# Side-chain preferences of a minibinder against an AHH domain-containing protein

A helical leucine marks the centre of the binding site on the target, an AHH domain-containing protein from Pseudomonadales. Hydrophobic neighbours surround it, with charged helical surfaces and a long C-terminal loop beyond. The starting design is a helical minibinder of 66 residues.

Target sequence: MIDPLGLCSSKLNNALGGTTGDHLQAHHVIPEQIWKNHTSFFSAIGLGGDMDKKENGVLMPESEAKAKQMGRMFYHCGSHTKYSEGVDFEVSRISTAYSAGTITDSVARDKIAALQNRNRVLLQAPGVPGITPKRLG

Starting binder: DRLMREVNQLVVETNKVVALAKKGKISKADIKAMADFLQSGKFDKYRKFFPEEYIEYVVEYLQKLL

Modelled complex:
Amino acid sequence: MIDPLGLCSSKLNNALGGTTGDHLQAHHVIPEQIWKNHTSFFSAIGLGGDMDKKENGVLMPESEAKAKQMGRMFYHCGSHTKYSEGVDFEVSRISTAYSAGTITDSVARDKIAALQNRNRVLLQAPGVPGITPKRLG
Amino acid sequence: DRLMREVNQLVVETNKVVALAKKGKISKADIKAMADFLQSGKFDKYRKFFPEEYIEYVVEYLQKLL
């Protein structure tokens, strides 16, 4: 089965230490569609095949109720087109700099890691009293 | 890559303001300053790098404390 909805999520979920039925969703920090749109770039900088590694992942509550239980700001349910567009913009900036020869592959790898780390921090943000968790959109 | 350093710093600063606000260890002036900044045109160049809902959530919380 090459179903990205099932198989890719299972690989990432295992890398993140998730369990079936825990009401958490393995979330690609750089979404699968964005990674695949930049396949040549990722391969060129030595990250080909890394889409489903834990460095590209975070476990997200799958519902508002679970997010409240966990004290999290965000939950992931359904599409997140706006989030994906922001990630694509940042990956494209790095890819363009690499292709122009402005940065090395090593610097490009560092910038991708920084993107992944920053977004993981944002996606794991703790909730606050009196404010309802937000669906990532 | 000054822009991205500023973005990374803003994530840290915003999270710090929220954390201090939850503990009651930050002035209303500093709360208002952050809320105003996040809604200002000065923040516009950074918006694409933040989930829209993160900014909305933080602004909503900080405004409730004023």
């Amino acid at each position: 089965m090459i179903d990205p909805l099932g198989l890719c999520s299972s690989k990432l979920n295992n890398a993140l230490g998730g369990t079936t039925g825990d009401h958490l969703q393995a979330h690609h920090v750089i979404p699968e569609q964005i990674w695949k749109n930049h396949t040549s770039f990722f391969s060129a900088i030595g990250l080909g095949g890394d889409m489903d590694k834990k460095e590209n992942g975070v476990l997200m509550p799958e519902s508002e109720a679970k997010a409240k239980q966990m004290g999290r700001m965000f939950y992931h349910c359904g599409s997140h087109t706006k989030y994906s567009e922001g990630v694509d913009f940042e990956v494209s900036r790095i890819s363009t700099a690499y292709s122009a020869g402005t940065i090395t592959d090593s610097v490009a790898r560092d910038k991708i890691a920084a993107l992944q780390n920053r977004n993981r921090v944002l996606l794991q943000a703790p909730g606050v009293p009196g404010i309802t968790p937000k669906r990532l959109g | 890559d000054r822009l991205m350093r500023e973005v990374n710093q803003l994530v840290v600063e915003t999270n710090k303001v929220v954390a201090l606000a939850k503990k009651g260890k930050i002035s209303k002036a500093d709360i208002k300053a952050m809320a105003d900044f996040l809604q200002s045109g000065k923040f516009d160049k950074y918006r694409k790098f933040f989930p829209e809902e993160y900014i909305e959530y933080v602004v909503e919380y900080l405004q409730k404390l004023l």

All structures and binding effects described here are computed, not measured, and may be mistaken. Each candidate is built on and compared with the baseline, the best design so far.

## 1. D1E, V18I, E53I and Y54L

In the starting binder, Asp1 forms a salt bridge with target Arg93, and Val18 grazes target Val128. Binder Glu53 lies against target Phe74 and Lys134 and hydrogen-bonds to the Gly137 backbone, while binder Tyr54 covers the target patch of Met73, Phe74, Leu122 and Ala125.

One would expect this candidate to bind far more weakly than the baseline, and it is discarded. The complex cannot be modelled reliably. Losing the carboxylate at 53 or the ring at 54 may be responsible, but the effects cannot be separated.

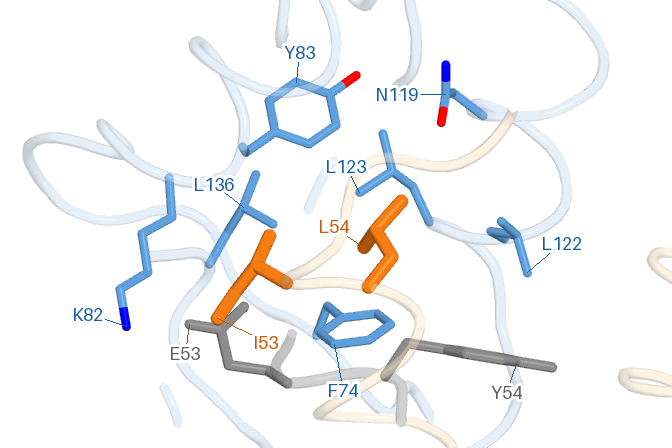
Y54L and E53I near target residues including Phe74, Lys82 and Leu122, with old side chains gray, new ones orange and target residues blue. Throughout, dashed lines are the polar contacts of just the one model drawn; some don't hold up in repeat predictions, and the text doesn't count them.

## 2. F50A

Binder Phe50, in the loop between helices 3 and 4, rests on the target's central leucine, Leu122. F50A is predicted to make a far poorer binder and is rejected. No dependable bound arrangement emerges, suggesting that the ring anchors the interface, supports the binder's own loop, or both.

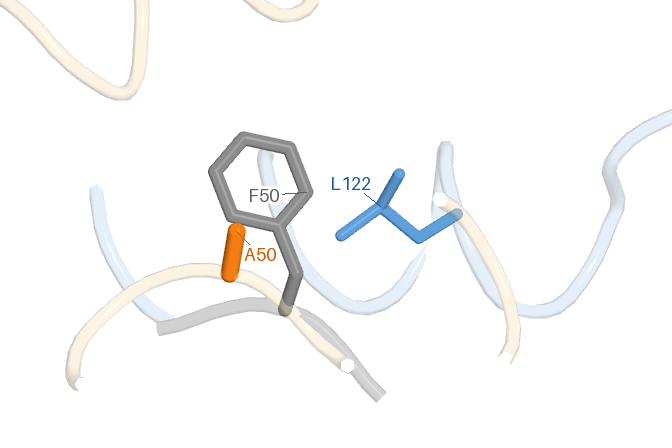
F50A beside target Leu122.

## 3. N8D

Asn8, on binder helix 1, hydrogen-bonds to target Arg118. The N8D candidate is computed to bind more strongly and becomes the baseline. The hydrogen bond is now a salt bridge, so the gain probably comes from adding a complementary charge with little change in shape.

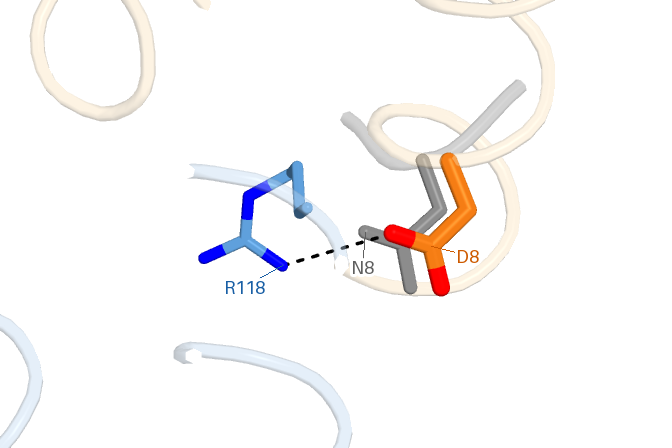
N8D beside target Arg118.

## 4. E60D

Glu60, on binder helix 4, lies against target Ile131 and forms a salt bridge with target Lys134. Weaker binding is expected of E60D, so glutamate stays. Aspartate only brushes Ile131, the bridge disappears, and binder Lys64 loses its hydrogen bond to the target's Gly130 backbone. With one methylene fewer, the same charge apparently falls short of its partner.

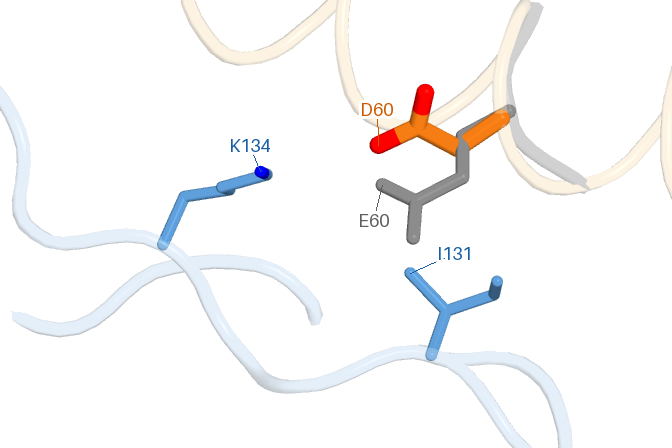
E60D with target Ile131 and Lys134.

## 5. Q9R, K16R, K48R and Y54F

Gln9 and Lys16, on binder helix 1, have no lasting contact with the target. Lys48, on helix 3, leans on target Phe89, and Tyr54, on helix 4, covers the hydrophobic patch around target Leu122.

The set is predicted to make a better binder, and all four substitutions are carried forward. Arg9 and Arg16 remain unengaged, while Arg48 and Phe54 keep their predecessors' partners. Removing a hydroxyl may suit the nonpolar patch, and guanidinium groups stack well on aromatic rings, but the contacts single out no cause.

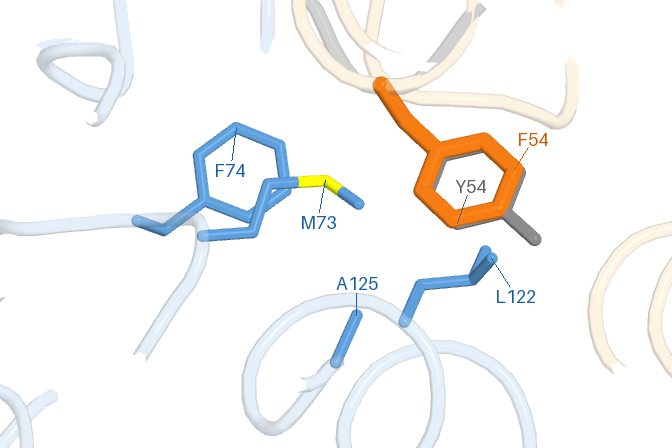
Y54F among target Met73, Phe74, Leu122 and Ala125.

## 6. F54L

Binder Phe54 now touches target Met73, Phe74, Leu122 and Ala125. With F54L, modelled binding is weaker than the baseline's, and phenylalanine is retained. Leucine keeps the other partners but misses Ala125, which suggests that spanning this patch takes the breadth of an aromatic ring.

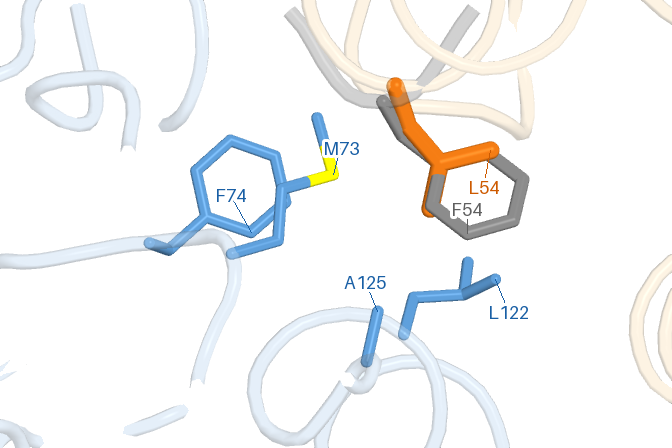
F54L among target Met73, Phe74, Leu122 and Ala125.

## 7. R48L

Binder Arg48 lies against target Phe89. One would expect the R48L candidate to hold the target less tightly, so the baseline stands. Leucine still meets Phe89 and adds target Gly86, so the contacts alone do not explain the decline. A long cationic side chain may suit the aromatic ring better than a purely aliphatic one.

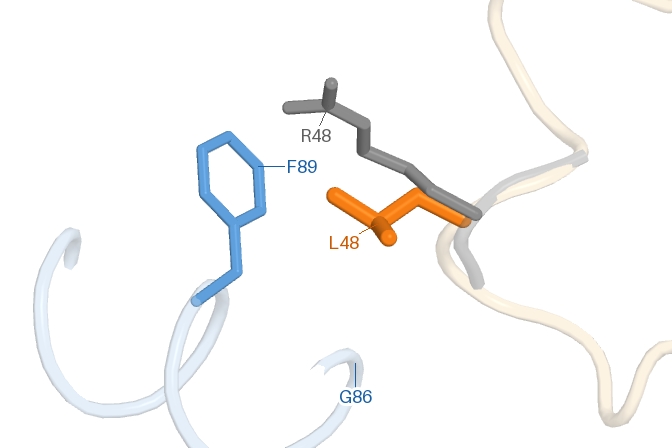
R48L with target Gly86 and Phe89.

## 8. A29S, A33K, F54Y and Y61F

Ala29 and Ala33, on binder helix 2, make no persistent target contact. Binder Phe54 occupies the hydrophobic patch, and Tyr61, further along helix 4, meets target Val128 and Ile131.

These substitutions are predicted to leave binding about unchanged and are not adopted. The helix 2 positions stay free and both rings keep their partners, although a salt bridge from binder Glu53 to target Lys82 is lost. Unless opposing effects cancel, the hydroxyl at 54 matters little, which cautions against crediting Y54F for the gain in candidate 5.

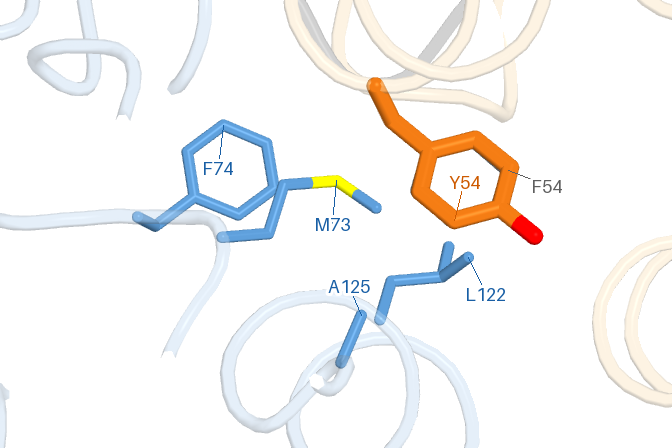
F54Y among target Met73, Phe74, Leu122 and Ala125.

## 9. N15F

Asn15, on binder helix 1, makes only glancing contact with target Val121. The N15F candidate is computed to bind more strongly and becomes the baseline. Its ring settles over target Val121, Leu122 and Ala125. Burying this nonpolar surface seems to outweigh the loss of a hydrogen bond from binder Lys22 to the target's Gly127 backbone.

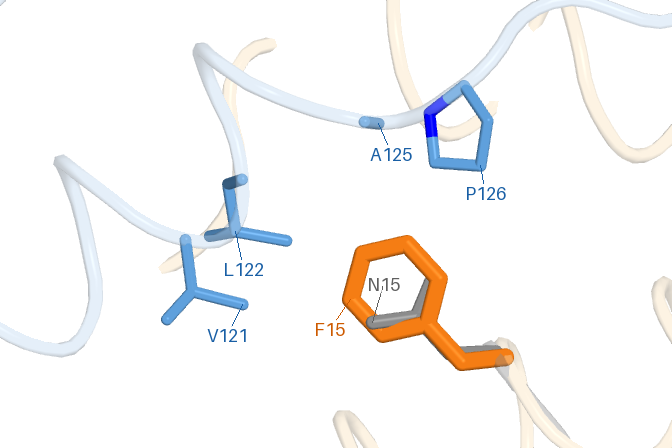
N15F with target Val121, Leu122, Ala125 and Pro126.

## 10. M4F

In the baseline, Met4 of binder helix 1 only skims target Arg93 and Arg118. M4F is expected to weaken binding and is set aside. The ring does settle against target Arg93 and Ile94, so the loss is not evident from the contacts. Flexible methionine may fit this charged edge more easily.

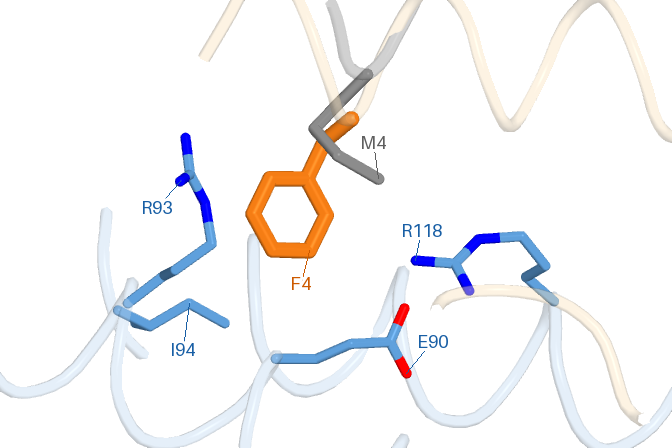
M4F with target Glu90, Arg93, Ile94 and Arg118.

## 11. R48M, E52F, Y57W and E60D

Binder Arg48 touches target Phe89, while binder Glu52 and Glu60 form salt bridges with target Lys82 and Lys134, respectively. Binder Tyr57 nestles among target Met73, Gly127, Val128, Ile131 and Lys134, hydrogen-bonding to the Val128 backbone.

The combination is predicted to give a far poorer binder and is dropped. Met48 still reaches Phe89, but both salt bridges vanish, and Phe52 finds no stable partner. Trp57 touches only Met73 and Val128, and the hydrogen bonds from binder positions 57 and 64 to the target backbone are gone. E60D is unfavorable alone, and the other losses probably compound it.

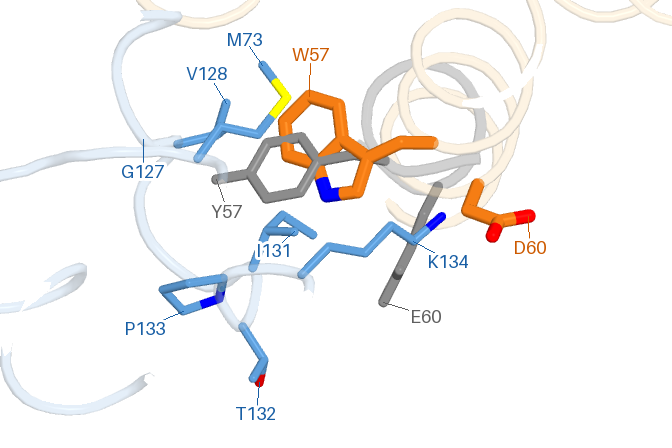
Y57W and E60D near target residues including Met73, Val128, Ile131 and Lys134.

## 12. F15R

Binder Phe15 covers target Val121, Leu122 and Ala125. The F15R candidate has lower modelled affinity than the baseline, so the ring stays. Arginine reaches only Val121. Like the original asparagine, it appears too polar to make good use of this surface.

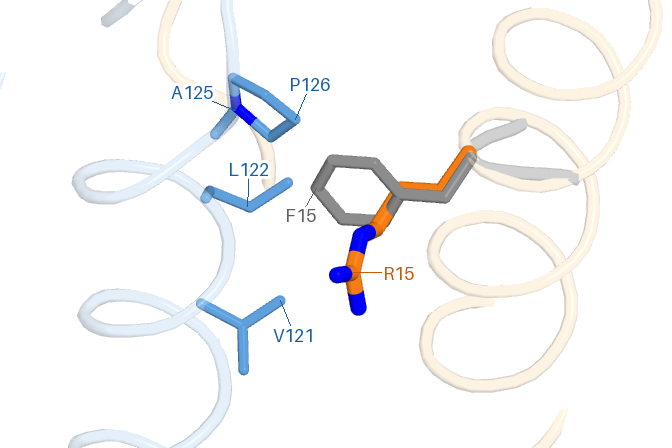
F15R with target Val121, Leu122, Ala125 and Pro126.

## 13. D1Q, D8Y, R48E and P51Y

Binder Asp1 forms salt bridges with target Arg93 and Lys111, as binder Asp8 does with target Arg118. Binder Arg48 meets target Phe89, and Pro51, in the binder's loop, sits on target Leu122.

One would expect far weaker binding from this candidate, which is rejected. Its placement on the target is too uncertain to assign contacts. Removing acids that face basic residues, reversing the charge at 48 and replacing a loop-stiffening proline could each contribute.

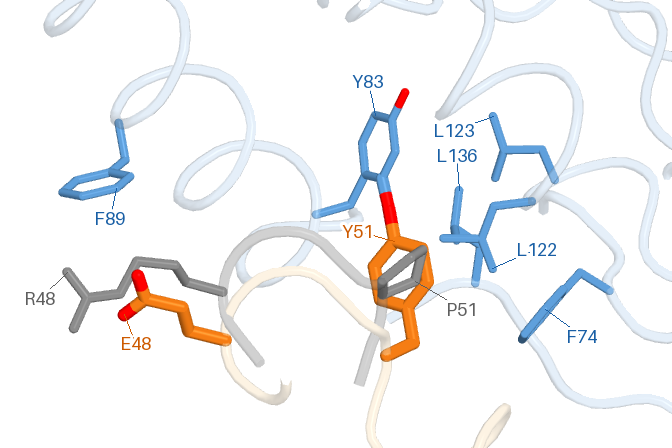
P51Y and R48E near target residues including Phe74, Phe89 and Leu122.

## 14. Y61V

Binder Tyr61 rests on Val128 and Ile131 of the target loop. Y61V is predicted to leave affinity much as it is, and tyrosine is kept. Valine reaches the same partners, although binder Tyr57 no longer packs against Val128. A small hydrophobic side chain seems sufficient here.

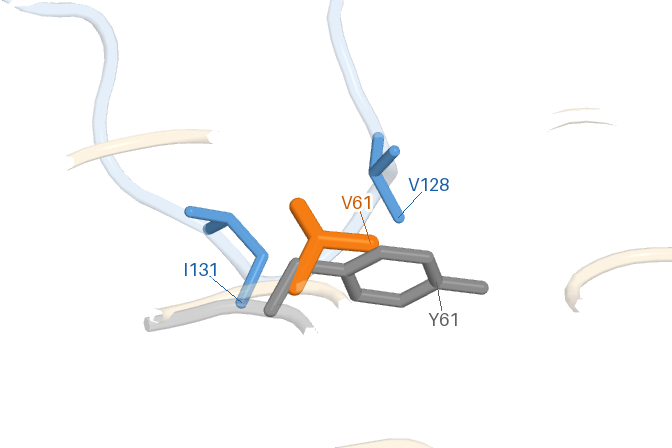
Y61V with target Val128 and Ile131.

## 15. D1S

The binder's N-terminal Asp1 pairs with target Arg93 and Lys111. The D1S candidate is computed to bind about as strongly as the baseline and is not carried forward. Serine gives up the salt bridges and merely grazes Lys111. Ion pairs at a chain end, likely mobile and well solvated, may contribute little.

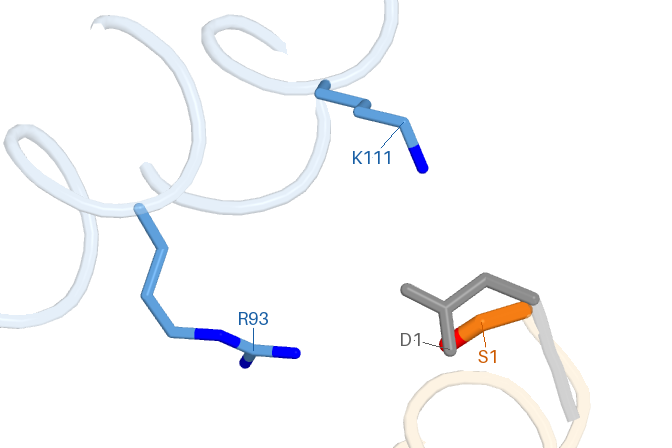
D1S with target Arg93 and Lys111.

## 16. E60G

Binder Glu60 still lies along target Ile131 and pairs with target Lys134. E60G is expected to loosen binding, and the baseline is retained. Glycine makes no sustained contact, and a regained hydrogen bond from binder Lys22 to the target's Gly127 backbone does not appear to compensate. As with E60D, lost reach is the likely cause, and glycine may also destabilize the helix.

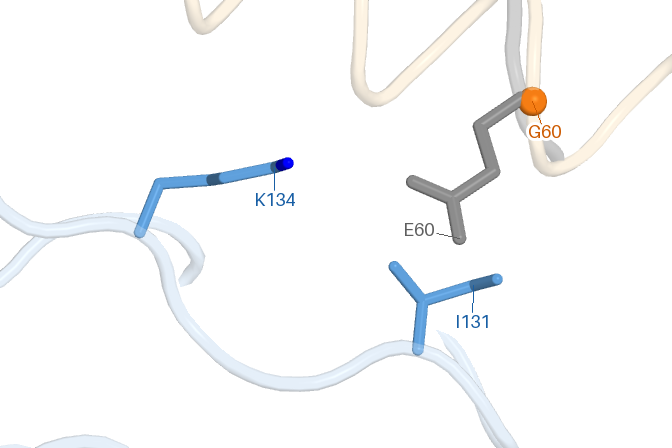
E60G with target Ile131 and Lys134.

## The resulting design and the target's preferences

The best design is candidate 9, which carries N8D, Q9R, N15F, K16R, K48R and Y54F. It is predicted to bind far better than the starting design, and its interface is modelled with confidence.

Final binder: DRLMREVDRLVVETFRVVALAKKGKISKADIKAMADFLQSGKFDKYRRFFPEEFIEYVVEYLQKLL

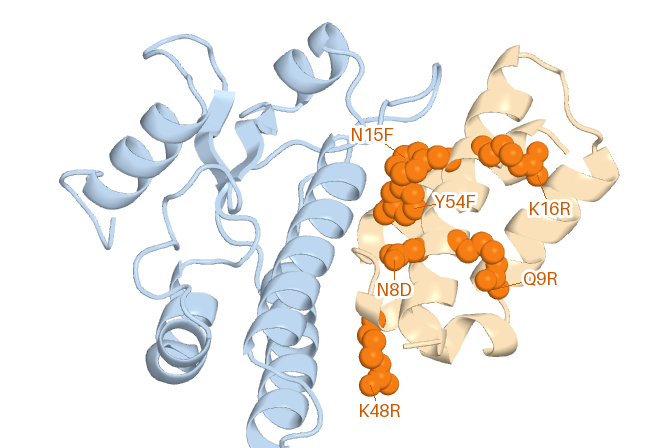
The final complex, with the target pale blue, the binder pale orange and side chains that differ from the start as orange spheres.

The predictions favor aromatic residues at binder positions 15, 50 and 54, gathered around target Leu122. Beside them, they favor aspartate at 8 facing target Arg118, the full length of glutamate at 60 facing target Lys134, and arginine over leucine at 48 against target Phe89. Binder Pro51, Glu52, Glu53 and Tyr57 seem worth preserving, although that evidence comes only from combined substitutions. Positions 1 and 61 are more tolerant. The changes to avoid are smaller side chains at 50, 54 or 60, a polar residue at 15, and phenylalanine at 4.